# Editing a minibinder against FliL

The target is the flagellar protein FliL from Geovibrio.

Target sequence: MKSIRYMIMSLTLFILAFGMIYYTSKFMGRDSDFDSFQETAGKGSFSSVEKSKDSGINTILFRGVKLFTDGSGLAYVCTGDITASSADDESAKMIMKYRYDILNYAPQALSPLKSFTPESLKAAAAETSRLYKEKRKIPSDVEFAFVNWNCVPAQ

Starting binder: SKEELLKEIEELEKLVKEQQKKKPSPTLQEIFELVKELLESVKKAKEKTDESKEEFLEIIDQIWDKLIEEQSVPLMKMLNKVTKKLFKYFDQ

Co-folded model of the target and the binder:
């Protein structure tokens, strides 16, 4: 029992040491690079797209999406998250590759809505999935959802 | 076509200038610089690539951040037109 704990502690310190060396080297190289312009220009929250996989299901999170719609006669600014789920690894990889297409498909799917109810948002999510599949030939159906979605009139 | 996209971006640039003249703000100045960056990036692009599309959309996303803060409906409508034209350009 005590020798196993020493092995785990030693292995952990070894991993942390390598992680710190690798991390420091990567930061030093990037700090000498000219990426500061994009950081000072302020990254939009939409640029934060994360992919995770749990129990064989890929989930892609579009965090902090900001959209404008005016197809229903009233202009809205909408904010929230969008998720895309698929058990097919290739489909998830393609959504990640074409992640910025959400700026075309989601507003198109939302634009005819007169109200933003769970039912209408579910329909817009299905239309977003259809647009991705049509335009990018996604091999499997991908389930989209609008999460914590809030739309306010744009005066 | 690339010419149509550039025309829409130039119209956005012109509208930002007009808004800046009416009510100057640091946010409008930032938007103006981002629109100029978008215009120059599109002018310099020689080929339709996924990388160039992502570059342009990243700039557009940054403009949206500032534009929502500014709350200008005419600018939001114009940026929406630019975004639609950009996707049409890359889909051709």
């Amino acid at each position: 029992m005590k020798s196993i704990r020493y092995m785990i502690m030693s292995l952990t310190l070894f991993i942390l040491a390598f992680g710190m060396i690798y991390y420091t080297s990567k930061f030093m190289g990037r700090d000498s690079d000219f990426d500061s312009f994009q950081e000072t220009a302020g990254k939009g929250s939409f640029s934060s797209v994360e992919k995770s996989k749990d129990s064989g299901i890929n989930t892609i999170l579009f965090r902090g999406v900001k959209l404008f719609t005016d197809g229903s006669g009233l202009a809205y600014v909408c904010t929230g998250d969008i998720t895309a789920s698929s058990a097919d690894d290739e489909s998830a990889k393609m959504i990640m590759k074409y992640r910025y297409d959400i700026l075309n498909y989601a507003p198109q799917a939302l634009s005819p809505l007169k109200s933003f109810t769970p039912e209408s948002l579910k329909a817009a999510a299905a239309e977003t999935s259809r647009l991705y599949k049509e335009k990018r030939k996604i091999p499997s159906d991908v389930e989209f959802a609008f999460v914590n979605w809030n739309c306010v009139p744009a005066q | 076509s690339k010419e149509e996209l550039l025309k829409e971006i130039e119209e956005l640039e012109k509208l930002v200038k007009e808004q800046q003249k009416k009510k100057p703000s640091p946010t409008l100045q930032e938007i103006f610089e981002l629109v100029k960056e978008l215009l120059e990036s599109v002018k310099k692009a020689k080929e339709k690539t996924d990388e160039s599309k992502e570059e342009f959309l990243e700039i557009i996303d940054q403009i949206w951040d500032k534009l929502i803060e500014e709350q200008s409906v005419p600018l939001m409508k114009m940026l929406n037109k630019v975004t639609k034209k950009l996707f049409k350009y890359f889909d051709q």

All structures and binding changes here are computed predictions, and none has been measured.

## The binder's third and fourth helices

With asparagine in place of Leu57, on the binder's third helix, predicted binding is weaker. Leucine rests against the target's Tyr100, whereas the variant cannot be placed reliably on FliL. A polar amide is probably a poor substitute for a hydrocarbon beside that aromatic ring. The starting binder remains the incumbent, the design to beat.

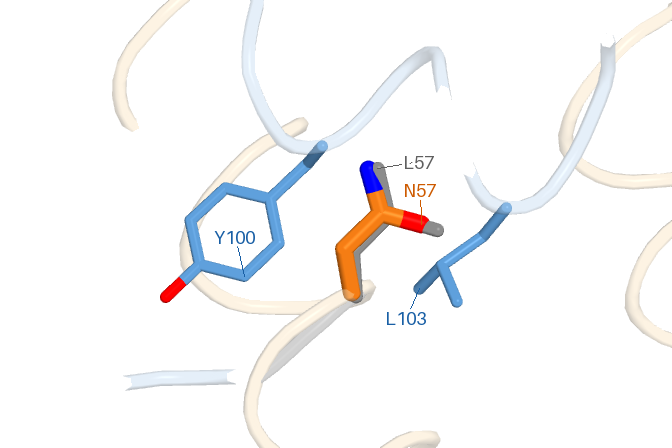
Asparagine (orange) in place of Leu57 (gray), laid onto the earlier pose, with the target's Tyr100 and Leu103 in blue. The close-ups each come from a single predicted structure, whose polar contacts are dashed; the description keeps to bonds found in a majority of the models.

With glutamate in place of Asp50 and arginine in place of both Lys53 and Lys77, the binder is predicted to hold the target far more firmly. Position 50 stays at the fringe, and position 53 keeps its salt bridge to FliL's Asp101. On the fourth helix, Arg77 retains lysine's contact with the target's Phe68 and adds a salt bridge to Asp70. That is a plausible source of the gain, though the edits arrive together. All three carry forward.

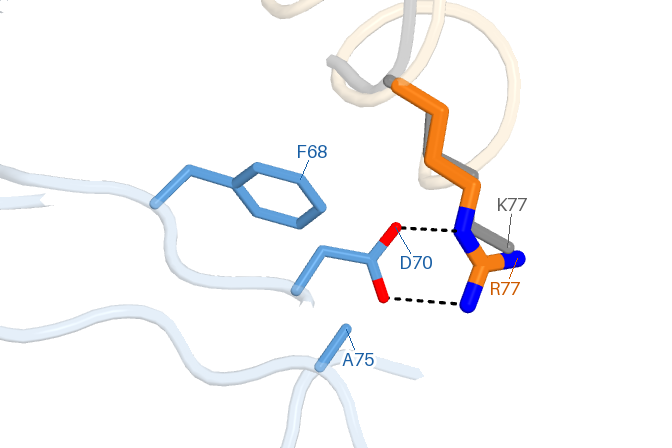
Arginine in place of Lys77, with the target's Phe68, Asp70 and Ala75.

Were the binder to take on tryptophan in place of Ile68 and asparagine in place of Val73, the expected result would be a loss of binding. Tryptophan keeps isoleucine's target partners, Lys66 and Val77, and hydrogen-bonds to the Gly44 backbone, while asparagine bonds to the backbone of FliL's Gln155. However, the binder shifts, separating its Met76 from the target's Val77 and its Phe87 from Leu103. The new bonds may not repay that lost packing.

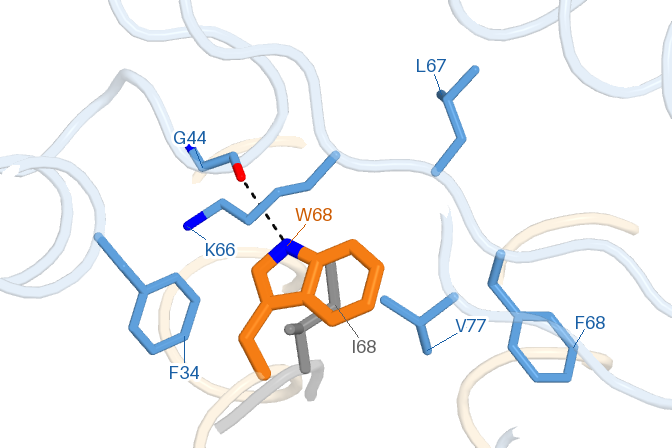
Tryptophan in place of Ile68, with the old binder laid onto the new pose near FliL's Gly44, Lys66, Leu67 and Val77.

Putting glutamate in place of Leu57, aspartate in place of Glu58 and valine in place of Ile68 is predicted to be strongly unfavorable for binding. In the incumbent, the first two residues lie against the target's Tyr100, and Ile68 meets its Lys66 and Val77. No dependable arrangement emerges for the variant. A charge at position 57 is a reasonable suspect, given how asparagine fares there.

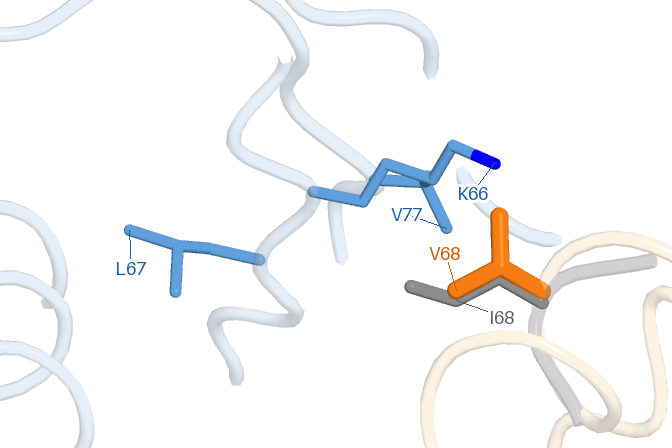
Valine in place of Ile68, laid onto the earlier pose beside the target's Lys66, Leu67 and Val77.

Carrying glutamine in place of Glu54, methionine in place of Glu58 and asparagine in place of Arg77, the design is modelled to bind far worse than the incumbent. Methionine preserves the contact with FliL's Tyr100, but the neutral amides give up salt bridges, from position 54 to the target's Arg99 and from 77 to its Asp70. New contacts, including a hydrogen bond from Gln54 to FliL's Asp101, apparently fail to compensate.

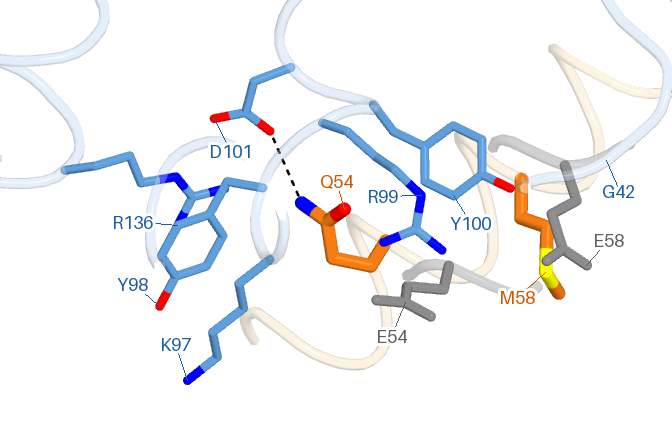
Glutamine in place of Glu54 and methionine in place of Glu58, near the target's Tyr98, Arg99, Tyr100 and Asp101.

Predicted binding is weaker with serine in place of Arg77. The short side chain only grazes the target's Phe68 and Asp70, and the salt bridge is gone. This lone edit supports a role for arginine, which is long enough to lie along the ring and still bring a positive charge to the carboxylate.

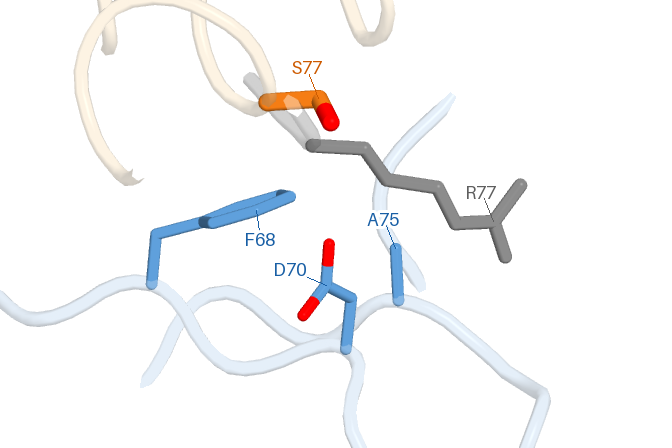
Serine in place of Arg77, with FliL's Phe68, Asp70 and Ala75.

## The target's Ser45 loop and Leu103 helix

With lysine in place of Glu55 and serine in place of Asp61, the binder is expected to grip the target more firmly. Position 55 has no lasting contact either way. Asp61 already hydrogen-bonds to FliL's Ser45 and touches Phe46 and Leu103, but serine engages the Ser45 backbone as well, including a bond between the main chains. A small, uncharged residue may let this loop settle closer. Both edits join the incumbent.

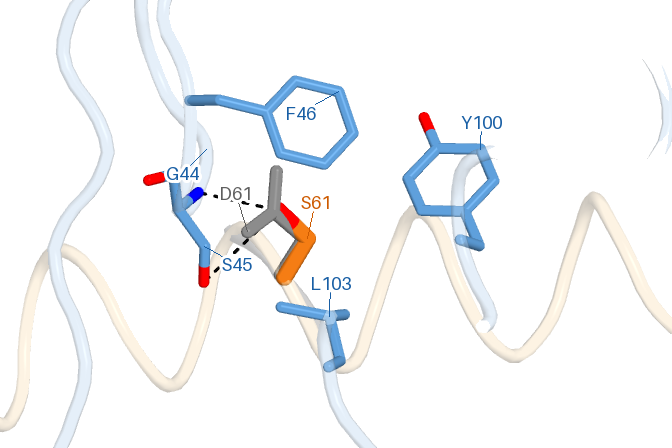
Serine in place of Asp61, among the target's Gly44, Ser45, Phe46, Tyr100 and Leu103.

Leucine in place of Phe87 would bring a large predicted loss of binding. From the fourth helix, phenylalanine spans the target's Asp101, Leu103 and Asn104, while leucine reaches only Asn104. Binder residues Ser61 and Ile68 lose some contact too. Hydrophobicity alone seems insufficient here, and the ring's broad, flat shape probably matters.

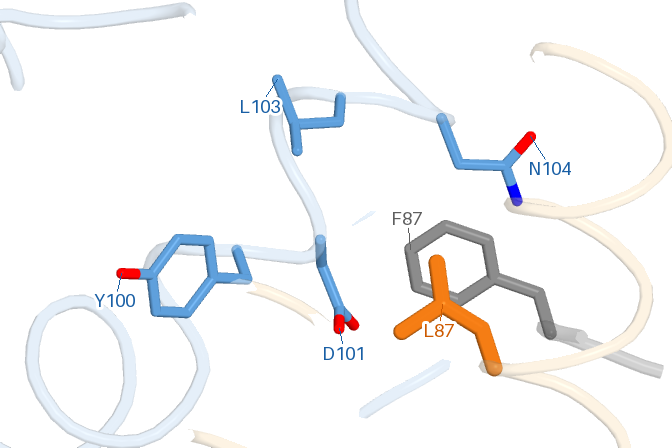
Leucine in place of Phe87, with FliL's Tyr100, Asp101, Leu103 and Asn104.

## Around the target's Asp101 and Lys66

The combination of glycine in place of Arg53, isoleucine in place of Leu57 and glutamate in place of Asp65 is computed to be very unfavorable for binding. Isoleucine still meets the target's Tyr100, but position 53 loses its salt bridge to FliL's Asp101, and position 65 its bridge to FliL's Lys66. Glycine may also loosen the helix. The edits' separate effects cannot be untangled.

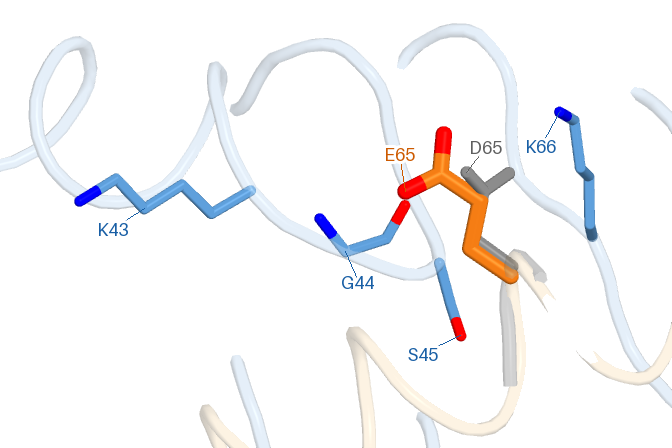
Glutamate in place of Asp65, beside the target's Lys43, Gly44, Ser45 and Lys66.

Carrying serine in place of Arg53, lysine in place of Glu58 and asparagine in place of Asp65, the design is predicted to bind much like the incumbent, which stays. The same salt bridges disappear, so they appear dispensable. This time Asn65 hydrogen-bonds to the target's Lys66 and Lys43 backbone, Lys58 stays against its Tyr100, and the binder's Glu50 picks up FliL's Lys97 and Tyr98. These gains may balance the losses.

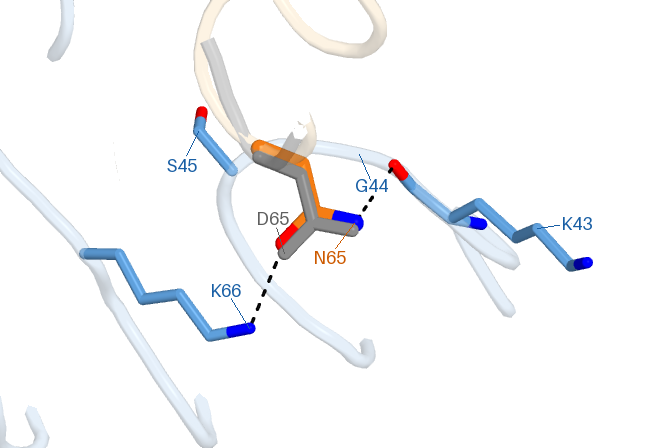
Asparagine in place of Asp65, with FliL's Lys43, Gly44, Ser45 and Lys66.

With alanine in place of Arg53, aspartate in place of Pro74 and isoleucine in place of Thr83, modelled binding is much weaker. In the incumbent, Arg53 pairs with the target's Asp101, Pro74 has no regular partner, and Thr83 skims FliL's Leu103. The variant's placement is too uncertain for contacts to explain the drop.

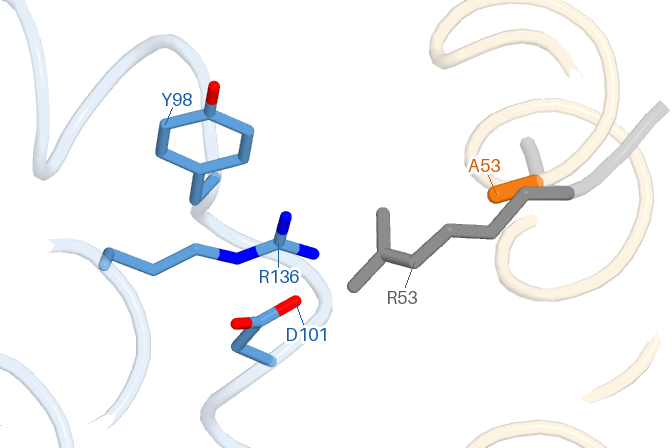
Alanine in place of Arg53, with the target's Tyr98, Asp101 and Arg136.

With glycine in place of Asp65, the binder holds the target more firmly in the prediction. Glycine surrenders the salt bridge to FliL's Lys66 and only brushes the Gly44 loop. However, the binder's Glu69 takes over the pairing with that lysine, and its Ser61 exchanges part of its bonding to the target's Ser45 for a hydrogen bond to Glu39. Removing a side chain may give its neighbors room to fit better. This design becomes the incumbent.

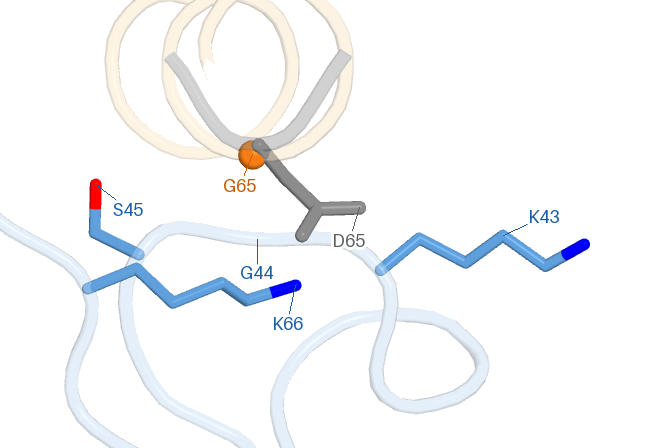
Glycine in place of Asp65, near the target's Lys43, Gly44, Ser45 and Lys66.

Were the binder to take on isoleucine in place of both Gly65 and Arg77, a large loss of binding would be expected. Ile65 presses against the target's Gly44 and Lys66, and the binder's Ser61 loses FliL's Glu39. Ile77 keeps contact with the target's Phe68 but cannot pair with Asp70. Bulk beside the loop and the missing charge could both contribute.

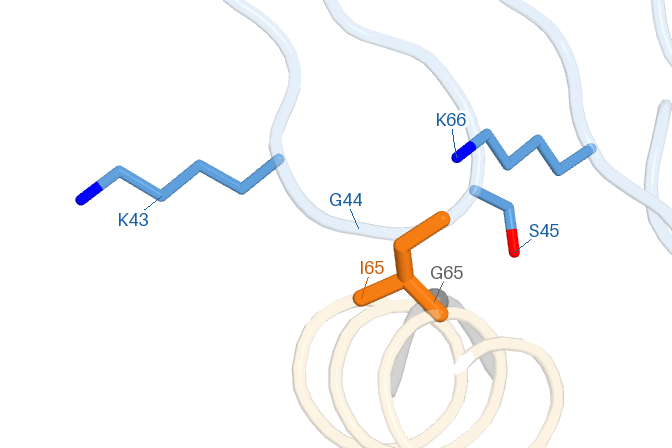
Isoleucine in place of Gly65, beside FliL's Lys43, Gly44, Ser45 and Lys66.

## Along the third helix

Serine in place of Glu54, together with alanine in place of Ile68, is predicted to be highly unfavorable for binding. Serine forfeits the salt bridge to the target's Arg99, while alanine still touches FliL's Lys66 but falls short of Leu67. Shortening both side chains probably weakens the helix's hold at widely separated points.

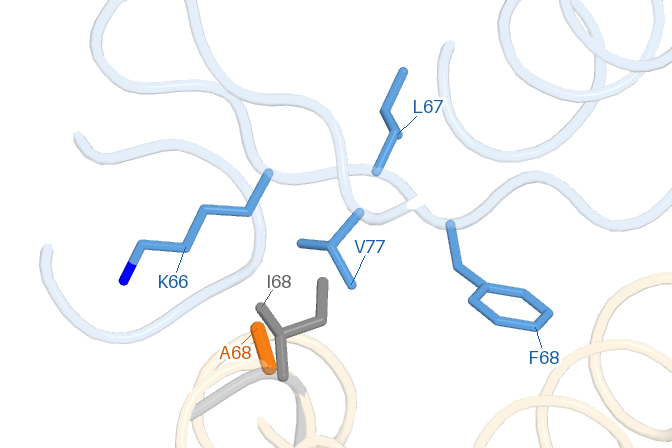
Alanine in place of Ile68, with the target's Lys66, Leu67, Phe68 and Val77.

Carrying lysine in place of Arg53 and arginine in place of both Glu58 and Ser61, the design is computed to bind far worse than the incumbent. Lysine keeps the bridge to FliL's Asp101, and Arg58 trades a hydrogen bond to the target's Thr40 for contact with Tyr100. Arg61 reaches FliL's Phe46, Gly64 and Leu103 but abandons serine's bonds to Glu39 and Ser45. The binder's Glu69 also loses its salt bridge, suggesting that the larger side chains disturb the surrounding fit.

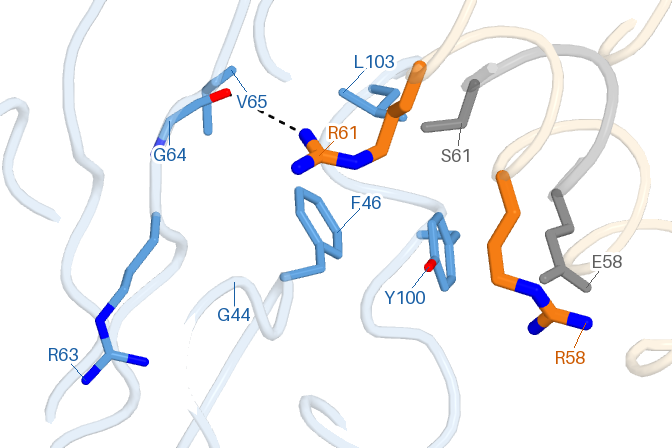
Arginine in place of both Ser61 and Glu58, near the target's Phe46, Gly64, Tyr100 and Leu103.

## The edges of the interface

Predicted binding is about the same with aspartate in place of Glu50, glutamine in place of the binder's Lys66 and threonine in place of Val73. Position 50 remains peripheral, and glutamine removes a positive charge near the target's Lys43. Threonine swaps valine's packing against FliL's Ala154 and Gln155 for a hydrogen bond to the Gln155 backbone. These sites seem tolerant, unless the effects cancel, and the incumbent stands.

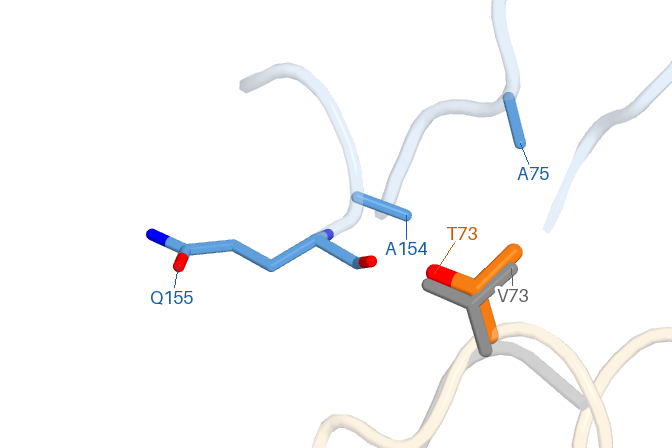
Threonine in place of Val73, with the target's Ala75, Ala154 and Gln155.

With arginine in place of Glu58 and tyrosine in place of Phe87, the binder is predicted to hold the target less firmly. Arg58 again exchanges FliL's Thr40 for Tyr100. Tyr87, like leucine before it, retains only the target's Asn104. Its added hydroxyl may prevent the ring from seating against Asp101 and Leu103, though either edit could be responsible.

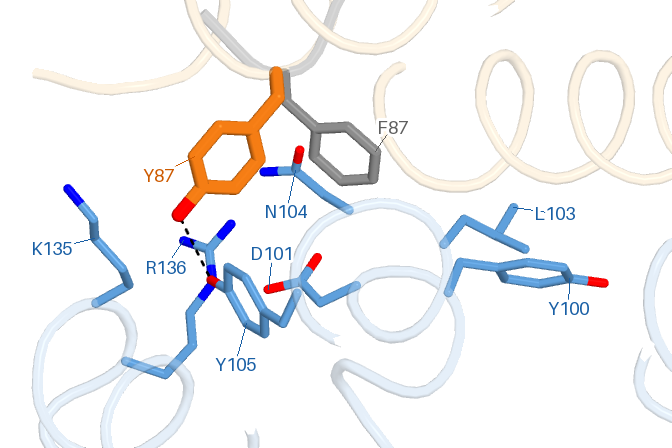
Tyrosine in place of Phe87, near FliL's Asp101, Leu103, Asn104 and Arg136.

## What FliL wants from a binder

The best design overall carries Glu50, Arg53, Lys55, Ser61, Gly65 and Arg77, and its predicted binding is far better than the starting binder's.

Final binder: SKEELLKEIEELEKLVKEQQKKKPSPTLQEIFELVKELLESVKKAKEKTEESREKFLEIISQIWGKLIEEQSVPLMRMLNKVTKKLFKYFDQ

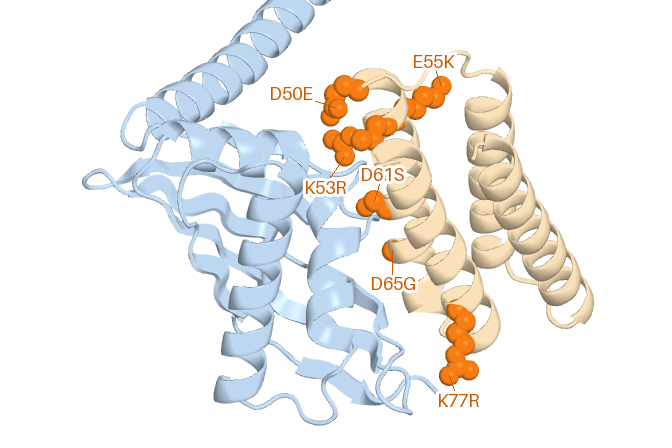
The final complex, with FliL in pale blue, the binder in pale orange and side chains that differ from the start as orange spheres.

The predictions favor hydrophobic anchors on the third and fourth helices. Single edits support Leu57 against the target's Tyr100, and Phe87 across its Asp101, Leu103 and Asn104. Ile68 appears well sized for FliL's Lys66 and Leu67, although its replacements all come with other edits. The binder's Trp64, Met76 and Asn80 gather around the target's Phe68 but go untested.

Among charged residues, the clearest preference is for Arg77, which reaches both Phe68 and Asp70 on FliL. Acidic binder residues face the target's positive charges: Glu54 pairs with Arg99, Glu69 with Lys66 and Asp91 with Arg136. Of these, only Glu54 is ever edited, and never alone. The bridge from Arg53 to FliL's Asp101 seems replaceable when other polar contacts form.

Beside the target's Ser45 loop, the predictions favor small residues: a hydrogen-bonding serine at binder position 61 and glycine at 65. They count against designs with bulky side chains at those sites, a polar residue at 57, a short or uncharged one at 77, or leucine or tyrosine at 87.